The starting design is a 126-residue nanobody (VHH) directed against a DUF2591 domain-containing protein from Halomonas.

Target sequence: MRVRELEGAALDWAVAQVTGIELDIIGMPNGAQHIGLKGRTSDGWPDVYSPSTDWSQGGPLIEQHLIELHTHTGQQYGEHERWYAVCPVSATGARCSLGPTPLVAAMRALVFAKLGAEIDLPEGLK

Starting design: EVQLVESGGGLVQAGDSLRLSCTASGRTSSIYLMAWFRQAPGKEREFVSVIRRSDGRTDYADSVRGRFSISADSAKNTVYLQMNSLKPEDTAVYYCAVSKFDVFIDDVEVDDFTHWGQGTQVTVSS

This is the structural model for those sequences.
């Protein structure tokens, strides 16, 4: 699947492949798409891994990887591409991704920079 | 912000030449790379050629190498694509694109380009 198309649990799973965090796929009576930190619960609920929507999880990754966040200001750009993020790969190279929010753009850029433009998803996350 | 306007497309015969132009306006001092992409009906947008503004280094897709030439006029904020020995397979909408950061010039991905022109149609009849 193209990284520029990843969102929600699929994107969060892809971020975990970069960071090495162990996950469980949660809420699967019919293939529902939540992922949780393995062996973690709070108040009887699984601790959800959602760096693409939770600033407390995504913000440290932005800082760690020196990700730039930019607004995408042009009348020709729709709501799904209002942000772009730039993730450095080396001293002279970077990768870029678009998103509807800063976190989505940043997490896509991180996955693109570390794993490439396409990724294989687990069956339950497609 | 940055606006891009392509021109020079048209209908030509196989073996003919065309010269495309793309003029950038707005906040052009932040442009690092200028590139041409193309999209044929029913296909994904594909890389054609790129030029780095700082040192004039260029690269080309294998399908156009030796036939197409990219150049720039920094005084006019304009990039050109000279297309020689055109083939029916070159029929596409040609897009100008810019990157505001230093991406890998020898590993260009469509996702690394955030600002695009509207495109110009090139049709090569046999």

All structures and binding outcomes described here are computed predictions, not measurements. Residues are numbered sequentially along each chain, without an antibody numbering scheme.

The nanobody meets the target mainly through CDR3. Binder Phe101 and Phe104 rest on a strand surface formed by target Val86, Val89, Gly93, Ala94 and Cys96, and binder Asp102 pairs its backbone with that of target Ala94. An acidic stretch follows, in which binder Asp107 and Asp112 form salt bridges with target Arg95, and binder Asp111 with target Arg2 and Arg4. Binder Glu109, Asp111 and Asp112 also lie against Phe112, on a target helix. Binder Thr114, His115 and the framework residue Trp116 complete the interface at target His72, Tyr77 and Tyr84.

Each variant is made from, and compared with, the best design so far, called the reference.

## Variant 1: D112S

D112S is predicted to render the binder less potent at binding the target than the starting design. Binder Asp112 forms a salt bridge with target Arg95, hydrogen-bonds to the backbone of target Cys96 and rests against target Phe112. Serine is shorter and uncharged, so it cannot supply the ion pair. The variant has no reliably modelled pose, leaving its contacts unknown, and the reference is unchanged.

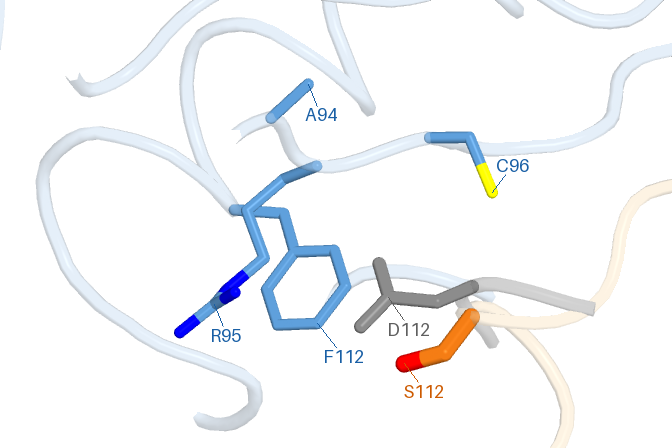
D112S is shown with target Ala94, Arg95, Cys96 and Phe112, with the old side chain in gray, the new one in orange and target residues in blue. Dashes in these pictures mark polar contacts in a single prediction; the text goes by what most predictions agree on, which may be fewer bonds.

## Variant 2: K100Y+D102P

For K100Y+D102P, the computed result is a gain in binding over the reference. Binder residue 100 only grazes target Tyr84, whether lysine or tyrosine, and Pro102 keeps the backbone hydrogen bond to target Ala94. Elsewhere, binder Glu1 gains a hydrogen bond to target Thr73, while binder Asp112 loses its bond to the target Cys96 backbone.

These contacts do not readily explain the gain. Proline may stiffen the loop in a shape suited to backbone pairing, but neither mutation can be credited alone. Both are carried forward.

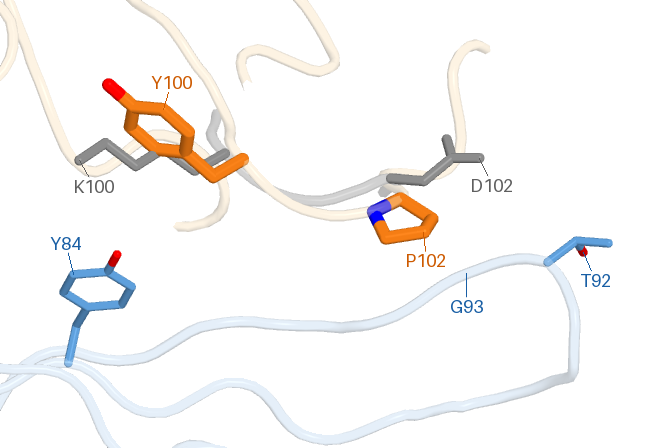
K100Y+D102P is shown with target Tyr84, Thr92 and Gly93.

## Variant 3: E109F

If the binder takes on E109F, its engagement with the target is expected to be enhanced. Binder Glu109 lies against target Phe112 alone, whereas phenylalanine also reaches target Arg95 and Ala117. An aromatic ring, a methyl group and the aliphatic stem of an arginine offer a largely nonpolar surface, which probably suits a phenyl ring better than a carboxylate. E109F joins the reference.

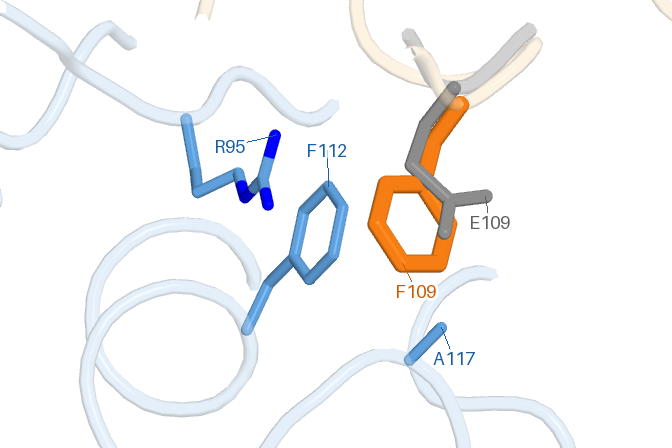
E109F is shown with target Arg95, Phe112 and Ala117.

## Variant 4: D112Q

D112Q, within CDR3, strongly disfavors predicted binding. The salt bridge from binder Asp112 to target Arg95 becomes a hydrogen bond, and the glutamine leans on target Phe112. Binder Glu44 gains a salt bridge with target Arg4, and binder His115 loses contact with target His72. Since glutamine still reaches the arginine, the large loss suggests that a neutral hydrogen bond cannot stand in for the charge, although the extra length may also matter. Aspartate is retained.

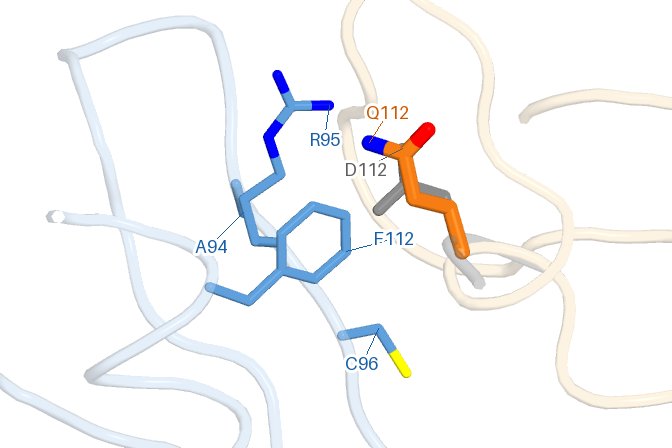
D112Q is shown with target Ala94, Arg95, Cys96 and Phe112.

## Variant 5: D112S

In short, D112S, now made on the reference carrying K100Y+D102P+E109F, is predicted to be far worse. It removes the carboxylate that pairs with target Arg95, and once more the binder cannot be placed on the target with confidence. The mutations acquired since the start apparently do not compensate for the missing aspartate, and the reference stands.

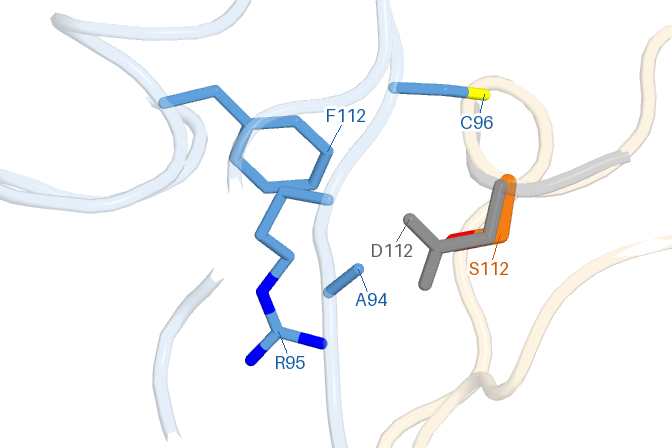
D112S is shown with target Ala94, Arg95, Cys96 and Phe112.

## Variant 6: D111N

D111N is expected to make the nanobody a less potent binder than the reference. Binder Asp111 forms a salt bridge with target Arg4 and touches target Phe112. Asparagine lies against both residues, but offers the arginine a hydrogen bond in place of the ion pair. The two side chains are nearly the same size, so the missing charge is the likely cause. The mutation is not kept.

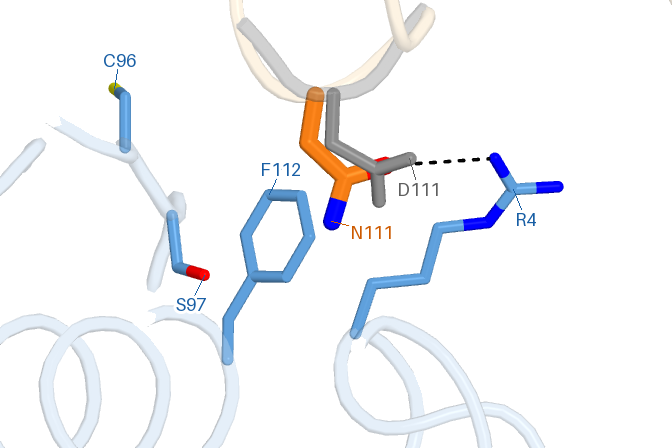
D111N is shown with target Arg4, Cys96, Ser97 and Phe112.

## Variant 7: V110G

Modelled binding of the V110G variant shows a loss relative to the reference. Binder Val110 only brushes target Arg4, and glycine makes no persistent contact. Binder Asp112 gains packing against target Arg95, while the backbone of binder Trp116 loses its hydrogen bond to target Tyr77. With so little direct contact at stake, the effect may be conformational, as a branched valine restricts the loop and glycine frees it. Valine stays.

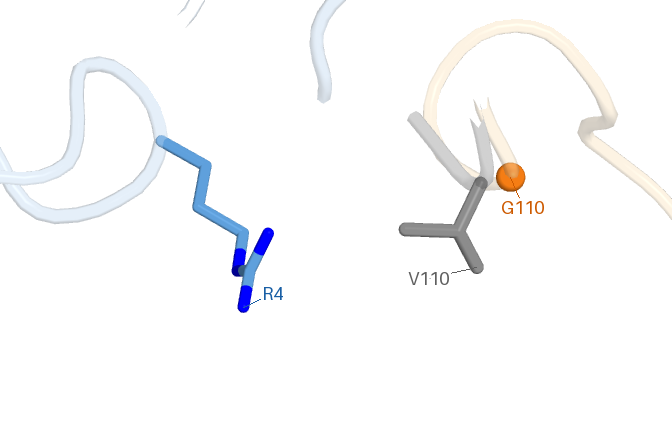
V110G is shown with target Arg4.

## Variant 8: V103T

With V103T, engagement of the target is predicted to improve. Binder Val103 makes only marginal contact with target Ala94, whereas threonine hydrogen-bonds to that residue's backbone. Binder Asp112 also gains packing against target Arg95. Threonine keeps the branched shape of valine and exchanges a methyl for a hydroxyl, which plausibly satisfies a polar group on the target strand without disturbing the loop. This variant becomes the reference.

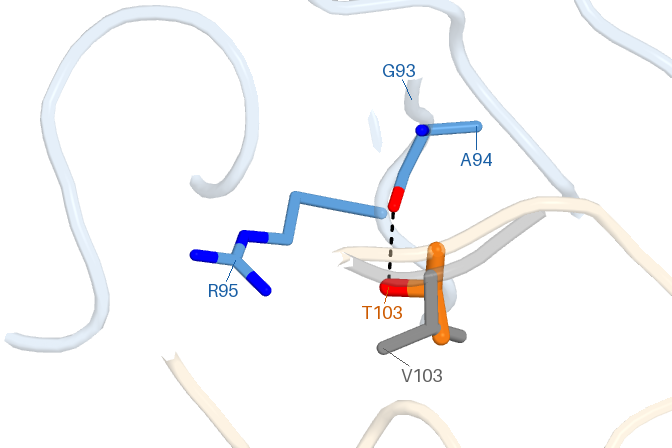
V103T is shown with target Gly93, Ala94 and Arg95.

## Variant 9: F101Y+T114V

F101Y+T114V, in the binding loop, weighs heavily against computed binding. Binder Phe101 sits on target Val86, Ala94, Arg95 and Cys96. Of these, tyrosine keeps only Val86, turning instead to target Glu68, His70 and Tyr84 and hydrogen-bonding to the first two. Binder Val114 preserves the threonine's backbone bond to target His72 and its contact with Tyr84, and adds a backbone bond to target Tyr77.

Elsewhere, binder Glu1 loses its hydrogen bond to the target Thr73 backbone, and binder Asp112 and His115 lose packing against target Arg95 and His72, respectively. The tyrosine hydroxyl may draw the ring out of its nonpolar seat, but the effects of the two mutations are not separated. Neither is kept.

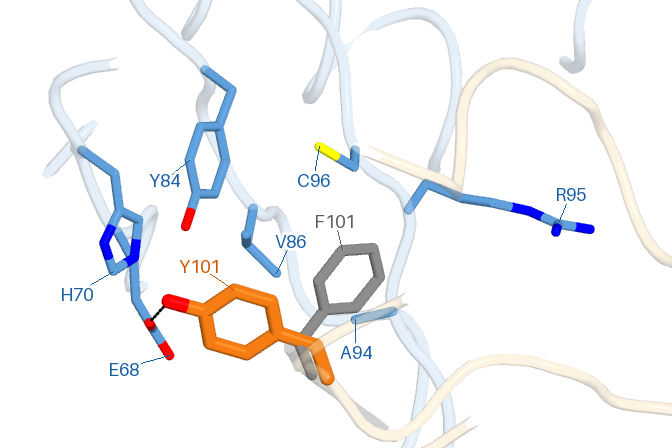
F101Y is shown with target Glu68, His70, Tyr84, Val86, Ala94, Arg95 and Cys96.

## Variant 10: F104D

In a word, the prediction for F104D is worse. Binder Phe104 covers target Val89, Gly93 and Arg95, while aspartate finds no lasting partner. Binder Thr103 gains a hydrogen bond to target Arg95, and the backbone of binder Asp107 loses one. Despite the nearby arginine, this site appears to need a broad nonpolar side chain more than another negative charge. Phenylalanine is retained.

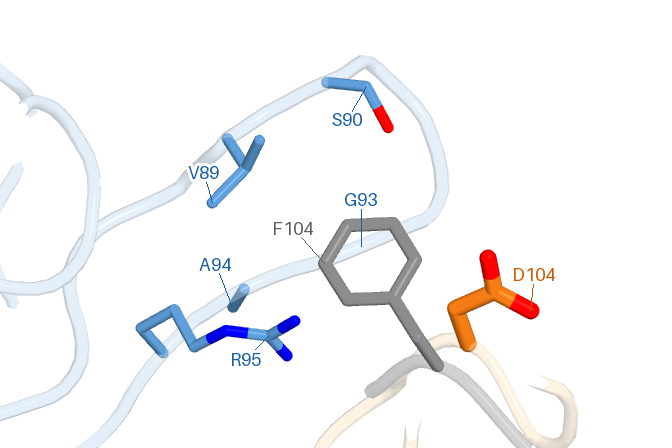
F104D is shown with target Val89, Ser90, Gly93, Ala94 and Arg95.

## Variant 11: F101L+F104H

F101L+F104H is predicted to leave the binder far less potent than the reference. The two binder phenylalanines together cover target Val86, Val89 and the strand from Gly93 to Cys96, and with both replaced no dependable pose emerges. Leucine lacks the flat aromatic face, and histidine is smaller and more polar, so poorer coverage is a plausible cause. The share due to each mutation is unknown, and both are discarded.

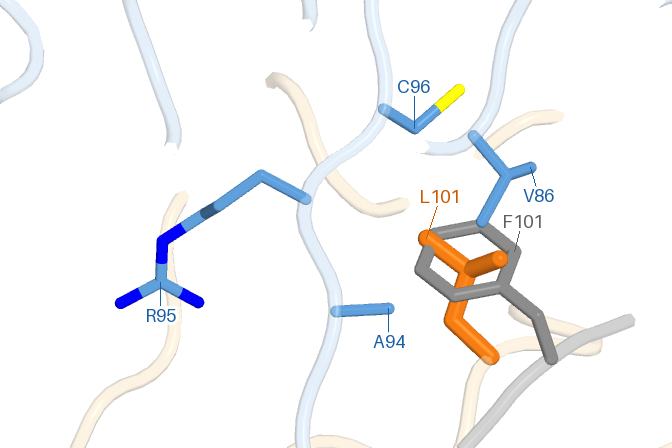
F101L is shown with target Val86, Ala94, Arg95 and Cys96.

## Variant 12: Y100R

For Y100R, the computed result is a loss of binding relative to the reference. Arginine, like tyrosine, only skims target Tyr84, and binder Glu1 loses its hydrogen bond to the target Thr73 backbone. The local contacts do not account for the outcome. A positive charge may be unwelcome in a loop that engages several target arginines. Tyrosine stays.

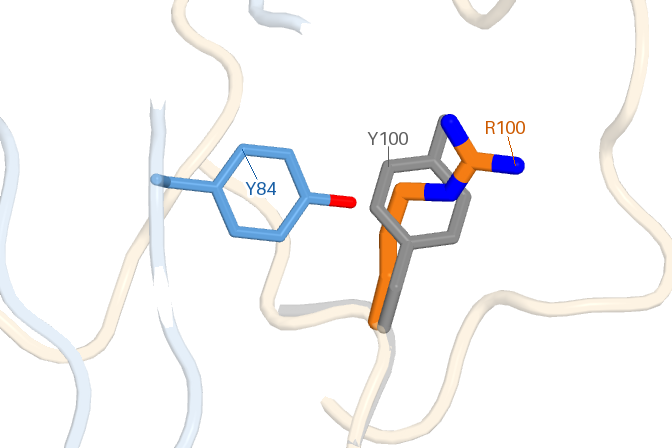
Y100R is shown with target Tyr84.

## Variant 13: D112T

If the binder takes on D112T, its engagement is expected to be severely impaired. In the current reference, binder Asp112 lies against target Arg95, forms a salt bridge with it and hydrogen-bonds to the target Cys96 backbone. The threonine variant yields no trustworthy pose. Like serine and glutamine, threonine is polar but neutral, which supports the inference that this position needs the negative charge. The reference is unchanged.

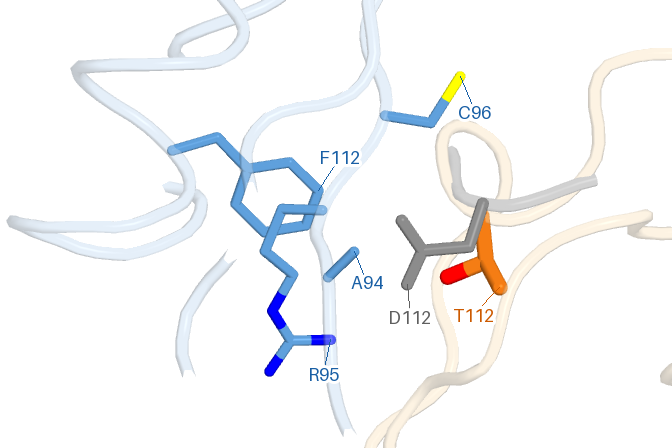
D112T is shown with target Ala94, Arg95, Cys96 and Phe112.

## Variant 14: F109E

F109E, which restores the starting residue, disfavors predicted binding. Glutamate keeps the contact with target Phe112 but gives up those with target Arg95 and Ala117. Binder Asp112 gains contact with target Phe112, and binder Glu1 loses its bond to the target Thr73 backbone. The result mirrors variant 3 and suggests that the ring's wider coverage still matters in this later background. Phenylalanine is kept.

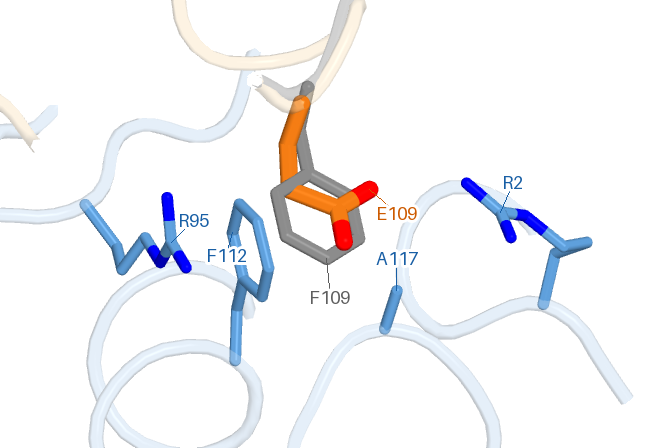
F109E is shown with target Arg2, Arg95, Phe112 and Ala117.

## Variant 15: Y100M

Summed up in a word, the predicted effect of Y100M is neutral. Methionine makes the same glancing contact with target Tyr84 as tyrosine and fares about as well. Taken with Y100R, this suggests that binder position 100 does not need an aromatic ring but prefers an uncharged side chain to a positive one. The reference keeps tyrosine.

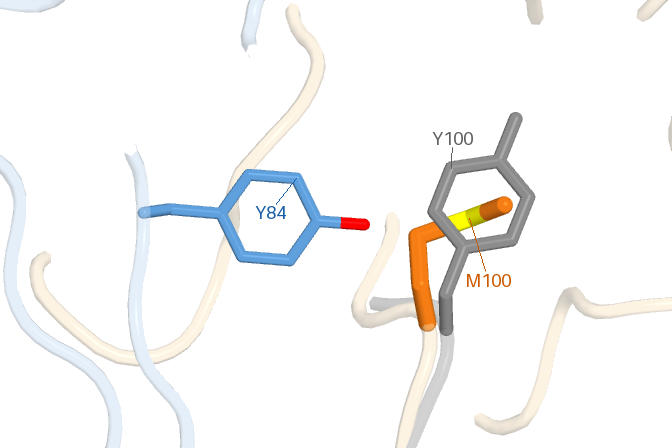
Y100M is shown with target Tyr84.

## Final design and target preferences

The best design is variant 8, which carries K100Y+D102P+V103T+E109F. It is predicted to bind far better than the starting design, and its interface is modelled with confidence.

Final design: EVQLVESGGGLVQAGDSLRLSCTASGRTSSIYLMAWFRQAPGKEREFVSVIRRSDGRTDYADSVRGRFSISADSAKNTVYLQMNSLKPEDTAVYYCAVSYFPTFIDDVFVDDFTHWGQGTQVTVSS

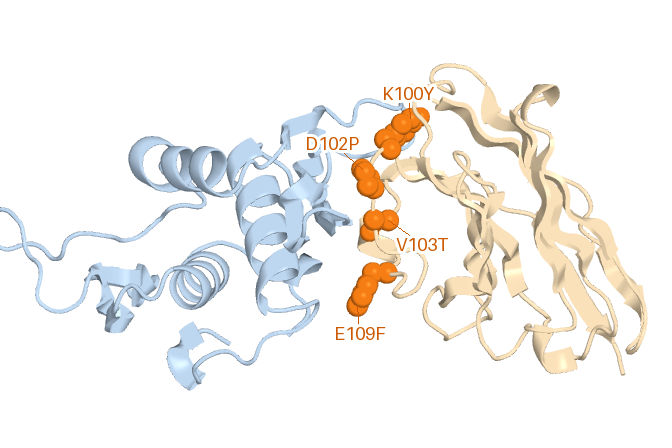
The final complex is shown with the target in pale blue, the binder in pale orange and the side chains that differ from the start as orange spheres.

The predictions favor a CDR3 that sets carboxylates against the target's arginines and aromatic rings on its nonpolar surfaces. Binder Asp112, paired with target Arg95, is the best-supported requirement, and binder Asp111, paired with target Arg4, also outperforms its neutral counterpart. Phenylalanine is favored at binder position 109, against target Arg95, Phe112 and Ala117, and at position 104, over target Val89 and Gly93. Binder Phe101 probably serves similarly over target Val86, Ala94 and Cys96, although it is changed only alongside other mutations.

Around these anchors, the predictions favor threonine at binder position 103, which bonds to the target Ala94 backbone, and valine over glycine at 110. Binder position 100 accepts tyrosine or methionine, and Pro102 preserves the backbone pairing, though its own contribution is not isolated. The changes to avoid in the binder are neutral residues at 111 or 112, acidic residues at 104 or 109, arginine at 100, glycine at 110, and the pairs F101Y+T114V and F101L+F104H.